The target is cytochrome C from an unclassified Sulfurospirillum.

Target sequence: MKKIVFLALFCSLLFSSVNADDITGEMVYARKLKNACHVKGDFFSKKHTQQEWKTLYESGKLFQEIEKNCPDIESIKEEHLNHLFEFLFKYAKDTDKIPLC

Starting minibinder sequence: SEERRRRVREAAQRIRDLADAATNVAELLKVFELLIQAARDAGFTELAQALSKTLKEIEDIPADSPPTPDTERDLIRILRRNIKQNADVLEAQ

Predicted structure:
Amino acid sequence: MKKIVFLALFCSLLFSSVNADDITGEMVYARKLKNACHVKGDFFSKKHTQQEWKTLYESGKLFQEIEKNCPDIESIKEEHLNHLFEFLFKYAKDTDKIPLC
Amino acid sequence: SEERRRRVREAAQRIRDLADAATNVAELLKVFELLIQAARDAGFTELAQALSKTLKEIEDIPADSPPTPDTERDLIRILRRNIKQNADVLEAQ
């Protein structure tokens, strides 16, 4: 009986907080990729699932993958590449989210 | 205090109104600075520092080519949404 009360109390502590999205990834896409590649954000983000994007990023192949569809892209410093990964992951093929850009 | 909460609520609403009225990226970046100042004025030091870091990161992104009207419109939409989200975060402190 006390275990059931514990579980109910624990579940009631799961609250959604007010949050803001990480804007830097969206800004990296809009300023660098969209201008250089001439495509909407969902063209890129929907090319891979979240797991595929994660594997590309963790293996150091994310920029190579971007360059395949955007050969004129200039280098992206690592800080911005991390934020760009978060953008692509958030809007990946297996999500129902559509980016503003 | 209740007075501080009222001032924060009013500041957040003013920030939302300014973001909705803005018509270009430069104006939205100024509204972002006002948001940071509102967080500082309320004593929300960690929030103000996080927002300042974000603004610096955004301003440091090089543009590889001149923005098109389509790109400018997207930047406006992204900034407006983010400023309004952060006004909600400010009010929820």

All structures and binding effects described here were predicted computationally, and none is an experimental finding.

The first variant, p.Leu79Glu, replaced a leucine in the binder's fourth helix that lay against the target's Ile23 and Met27. Its predicted binding was worse than that of the starting design, which remained the template. The glutamate only grazed Ile23, suggesting that a carboxylate was a poor partner for this nonpolar patch.

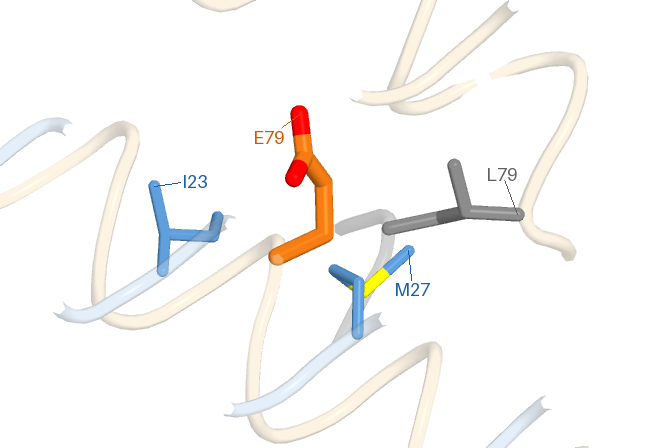
The p.Leu79Glu change, with the old side chain in gray, the new one in orange, and target residues Ile23 and Met27 in blue. Only one of the repeated predictions is pictured each time, with dashes for its possible hydrogen bonds; a bond that most other predictions lack is treated as absent in the text.

Next door, p.Ile78Leu altered a residue nestled among the target's Ile23, Glu26, Met27 and Cys101. Modelled binding strength rose, and this variant became the template. Leucine traded Ile23 for the target's Leu100 and kept the other contacts. As the two side chains are isomers, the gain probably came from shape.

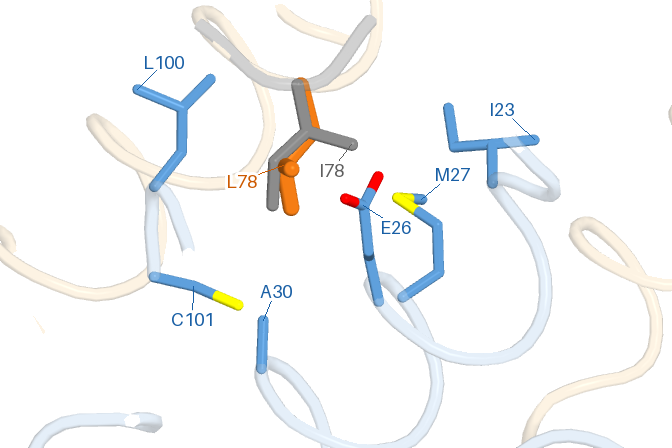
The p.Ile78Leu change among target residues Ile23, Glu26, Met27, Leu100 and Cys101.

In p.Glu57Ala/p.Asp70Ser, the outgoing third-helix glutamate had hydrogen-bonded to the target's Thr24 and His83, while the fourth-helix aspartate had just brushed its Lys34. The pair was predicted to be highly detrimental to binding and was dropped. Alanine still touched Thr24 but made neither bond, and serine stayed as peripheral as the aspartate. The lost hydrogen bonding seemed the likelier cause, though neither change was tested alone.

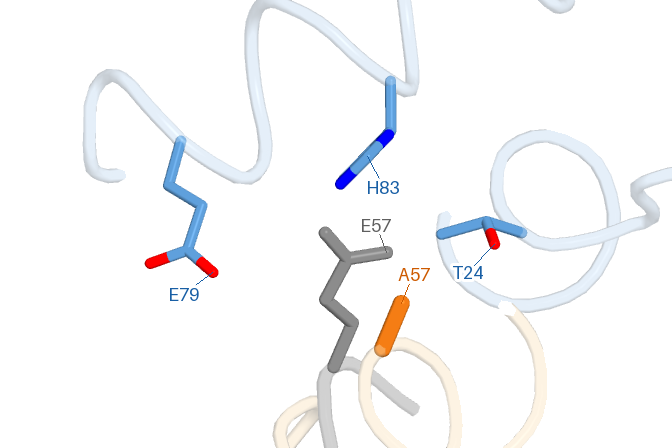
The p.Glu57Ala change beside target residues Thr24, Glu79 and His83.

The variant p.Thr71Asn/p.Asn82Leu replaced two fourth-helix residues that hydrogen-bonded to the target, the threonine to Asn35 and the asparagine to the Asp21 backbone. It made for a much worse predicted binder and was set aside. The new asparagine bonded to the target's Ala30 backbone instead, and the leucine lay against its Ala20, Ile23 and Met27. Added nonpolar contact apparently did not make up for the original bonds, although the blame could not be divided.

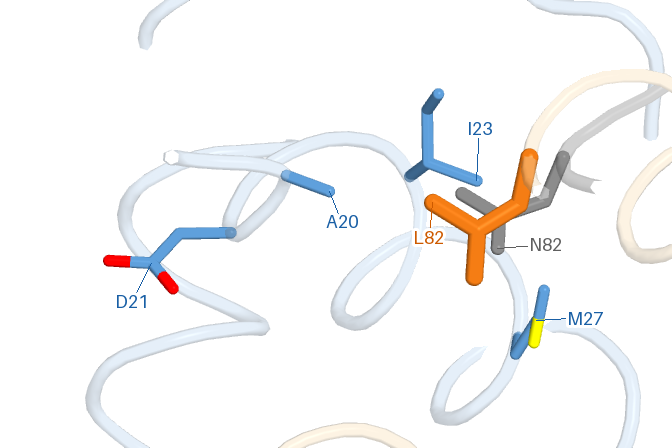
The p.Asn82Leu change with target residues Ala20, Asp21, Ile23 and Met27.

In the loop between the third and fourth helices, p.Pro62Met removed a proline that scarcely reached the target's Lys32 and His80. Compared with the template, its computed binding was worse, so the proline stayed. Methionine made a backbone hydrogen bond to the target's Arg31, but the binder's Glu57 lost its bonds to the target. Proline may have been holding the loop in a useful shape.

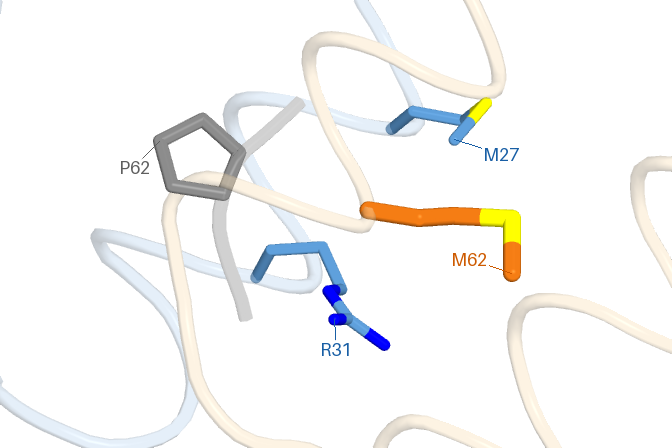
The p.Pro62Met change near target residues Met27 and Arg31, with the old binder superimposed on the new pose.

With p.Leu75Ser/p.Leu79Glu, two leucines were exchanged, the first resting on the target's Met27 and Arg31, the second on its Ile23 and Met27. Predicted binding strength fell below the template's, and neither change was kept. Serine reached only Met27, and glutamate made just glancing contacts. Since p.Leu79Glu had been unfavorable alone, the serine's own effect was uncertain.

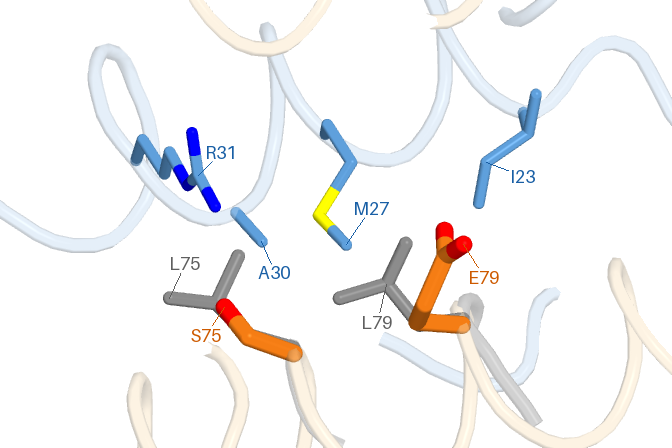
The p.Leu75Ser/p.Leu79Glu changes facing target residues Ile23, Met27, Ala30 and Arg31.

Further along that helix, p.Gln85Asn/p.Asn86Ala shortened a glutamine bonded to both the side chain and backbone of the target's Asp21, and an asparagine that skimmed its Ala20. This was computed to be severely detrimental and was discarded. The variant could not be placed reliably on the target, so its contacts were unknown. Asparagine may have been too short to reach Asp21, but the alanine could also have mattered.

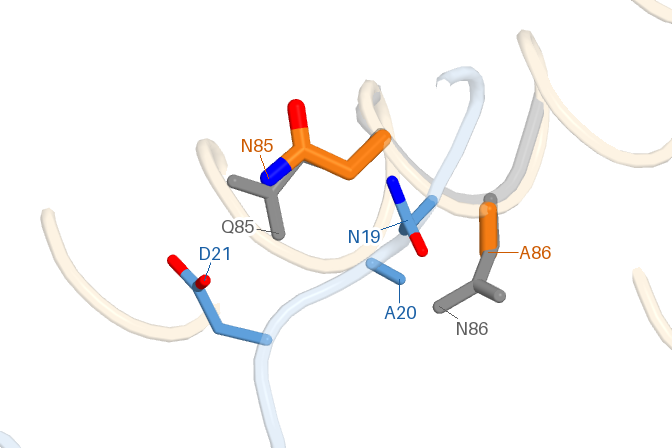
The p.Gln85Asn/p.Asn86Ala variant overlaid on the template's pose, near target residues Asn19, Ala20 and Asp21.

The variant p.Ile61Leu/p.Asp70Glu changed a loop isoleucine surrounded by the target's Met27, Val28, Arg31, Lys32 and His80, along with the aspartate near its Lys34. It made for a far worse binder in the prediction, and the template stood. Leucine kept only Met27 and His80, while glutamate gained a salt bridge to Lys34. Isoleucine's branching probably fitted this site in a way the new ion pair could not compensate for.

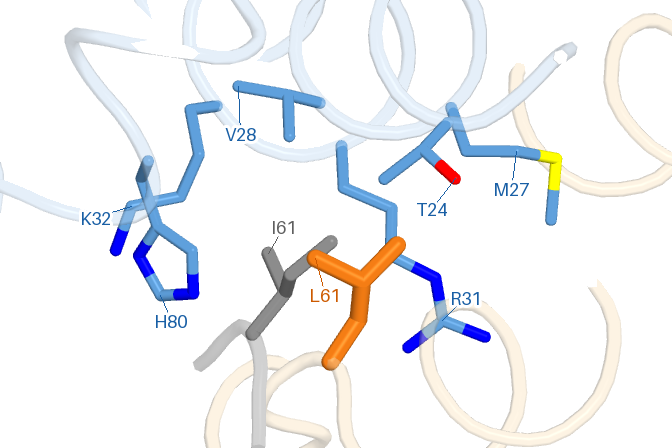
The p.Ile61Leu change amid target residues Met27, Val28, Arg31, Lys32 and His80.

Then p.Thr71Val/p.Leu75Glu replaced the threonine bonded to the target's Asn35 and the leucine lying on its Met27 and Arg31. Set against the template, its predicted binding was better, and both changes were carried forward. Valine packed against the target's Lys34 and Asn35, while glutamate kept the leucine's contacts and added a salt bridge to Arg31. Glutamate's methylenes can cover nonpolar surface while its tip pairs with arginine, though either change might have supplied the gain.

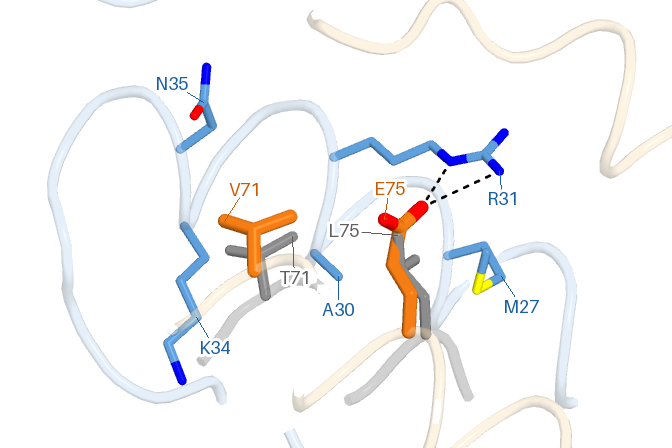
The p.Thr71Val/p.Leu75Glu changes against target residues Met27, Arg31, Lys34 and Asn35.

In p.Asp17Glu/p.Asp74Glu, the first aspartate had no lasting target contact, and the second paired with the target's Lys34 and touched its Cys101. Computed binding strength was lower than the template's, so both aspartates stayed. The binder's Glu17 remained out of contact, and its Glu74 kept the salt bridge and Cys101 but no longer packed against Lys34. The longer side chain may have fitted less snugly, but the contacts gave no clear explanation.

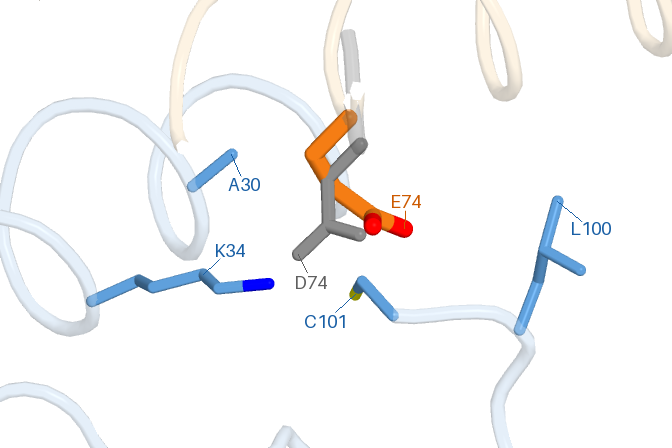
The p.Asp74Glu change with target residues Ala30, Lys34, Leu100 and Cys101.

The variant p.Thr54Arg/p.Glu75Leu enlarged a third-helix threonine that hardly met the target's Ile23 and Thr24, and removed the glutamate paired with its Arg31. The predicted effect on binding was about neutral, and the template was retained. Arginine formed a salt bridge with the target's Asp22, touched Ile23 and bonded to Thr24, while leucine kept the packing without the ion pair. A gain may have offset a loss, or both may have been small.

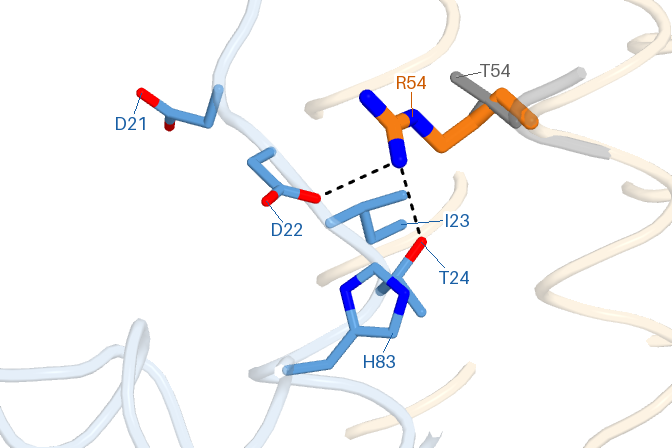
The p.Thr54Arg change beside target residues Asp22, Ile23 and Thr24.

With p.Leu78Ile/p.Leu79Val, the first leucine had contacted the target's Glu26, Met27, Leu100 and Cys101, while the second by now only grazed its Ile23 and Met27. The pair made for an essentially unchanged predicted binder and was not adopted. Isoleucine added Ile23 to those contacts, and valine settled against Met27. Given the earlier advantage of the binder's Leu78, either valine compensated or that preference depended on the surroundings.

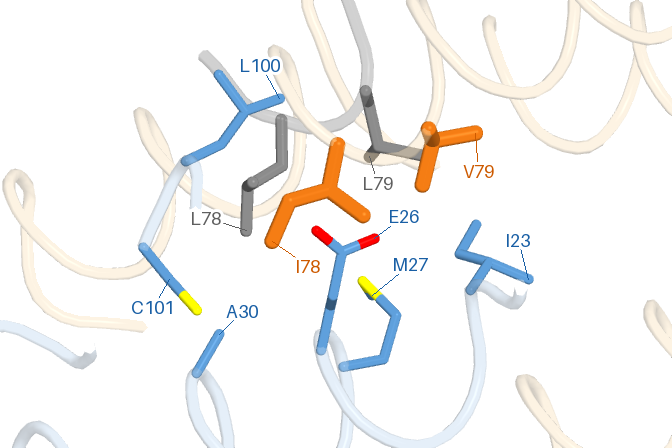
The p.Leu78Ile/p.Leu79Val changes among target residues Ile23, Glu26, Met27, Leu100 and Cys101.

Back in the loop, p.Asp64Glu lengthened an aspartate hydrogen-bonded to the target's Asn35. Its modelled binding was judged about equivalent to the template's, which stayed in place. Glutamate preserved the bond and added some packing against Asn35, apparently too little to matter.

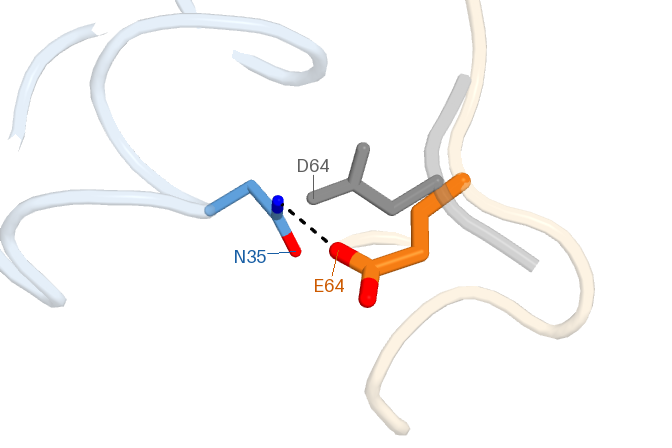
The p.Asp64Glu change next to target residue Asn35.

The variant p.Asp70Trp/p.Arg73Gln changed two neighbors of the target's Lys34, an aspartate in faint contact and an arginine that brought a like charge close. Predicted binding strength was roughly level with the template's, and neither change was taken up. Tryptophan lay against the target's Lys34 and His38, and glutamine made no persistent contact. Extra packing and relief of repulsion seemed to buy little at this edge.

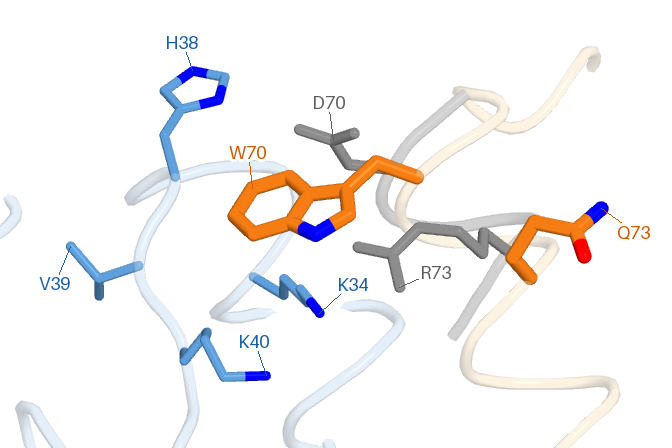
The p.Asp70Trp/p.Arg73Gln changes near target residues Lys34, His38, Val39 and Lys40.

In p.Glu57Gln/p.Asp64Pro, the glutamate had bonded to the target's Thr24 while sitting near its like-charged Glu79, and the aspartate had bonded to its Asn35. The pair was predicted to benefit binding and became the template. Glutamine kept the Thr24 bond and packed against that residue, while proline rested on the target's Arg31 and Asn35. The amide plausibly removed repulsion while preserving a bond that alanine could not make, and proline may have stiffened the loop, but their contributions were not separated.

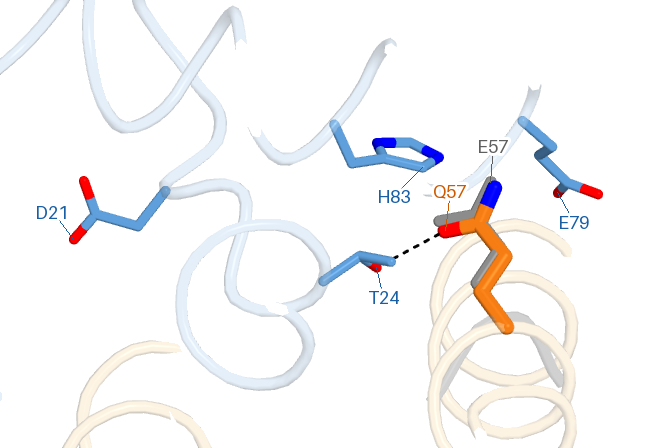
The p.Glu57Gln change with target residues Thr24, Glu79 and His83.

The variant p.Ile58Val/p.Asp74Leu altered a third-helix isoleucine lying on the target's Ile23 and Met27, and the aspartate paired with its Lys34. It made for a worse computed binder and was dropped. Valine kept the isoleucine's contacts, while leucine touched the target's Ala30, Lys34 and Cys101 without a salt bridge. Losing that bridge was a plausible cause, though valine was also smaller and the binder's Asp60 let go of the target's Lys77 and His80.

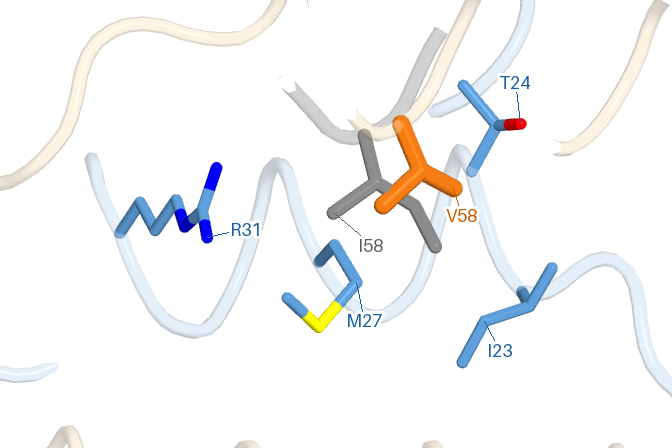
The p.Ile58Val change against target residues Ile23, Thr24, Met27 and Arg31.

With p.Asp74Tyr/p.Arg77Ile, the same salt-bridging aspartate was replaced together with an arginine resting on the target's Leu100. The modelled effect on binding was strongly detrimental, and the template stood. Tyrosine spread over the target's Ala30, Lys34, Leu100 and Cys101 and bonded to the Leu100 backbone, but isoleucine hardly reached the target. The salt bridge was gone, and the binder's Leu78 lost contact with Cys101. Missing charge, added bulk and the shorter isoleucine could all have contributed.

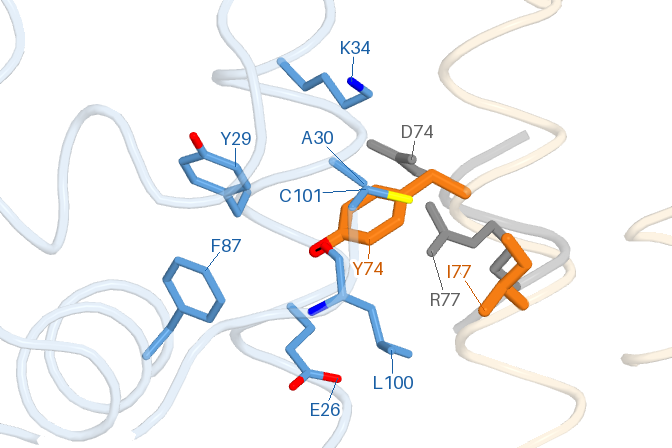
The p.Asp74Tyr/p.Arg77Ile changes among target residues Ala30, Lys34, Leu100 and Cys101.

The best design overall therefore carried p.Glu57Gln/p.Asp64Pro/p.Thr71Val/p.Leu75Glu/p.Ile78Leu. It was predicted to bind far better than the starting design, with a confidently modelled interface.

Final sequence: SEERRRRVREAAQRIRDLADAATNVAELLKVFELLIQAARDAGFTELAQALSKTLKQIEDIPAPSPPTPDVERDEIRLLRRNIKQNADVLEAQ

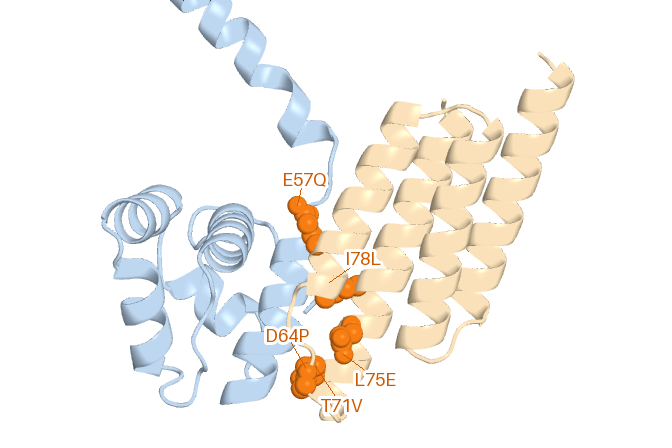
The whole final complex, with the target in pale blue, the binder in pale orange, and side chains that differ from the start as orange spheres.

Taken together, the predictions favored a binder with aliphatic side chains over the target's Ile23, Met27 and Val28. The binder's Ile58, Ile61, Leu78 and Leu79 supplied these, and shape appeared to count as well as hydrophobicity. Leucine beat isoleucine at position 78 when changed alone, whereas the variant with leucine at 61 fared badly. Compact nonpolar residues, the binder's Pro64 and Val71, suited the surface around the target's Asn35, although each arrived with another change.

Around this center, the predictions favored matched polar partners. The binder's Asp74, Glu75 and Arg81 paired with the target's Lys34, Arg31 and Glu26, respectively, and its Arg77 lay on the target's Leu100. Neutral amides, the binder's Gln57 and Gln85, hydrogen-bonded to the target's Thr24 and Asp21.

Single changes argued against glutamate at binder position 79 and methionine in place of Pro62. Paired changes argued, less directly, against removing hydrogen bonding at 57, putting leucine at 82, shortening Gln85 or replacing Asp74, even with glutamate. Added contact was not enough in itself, since several variants gained new interactions and still had unchanged or weaker predicted binding.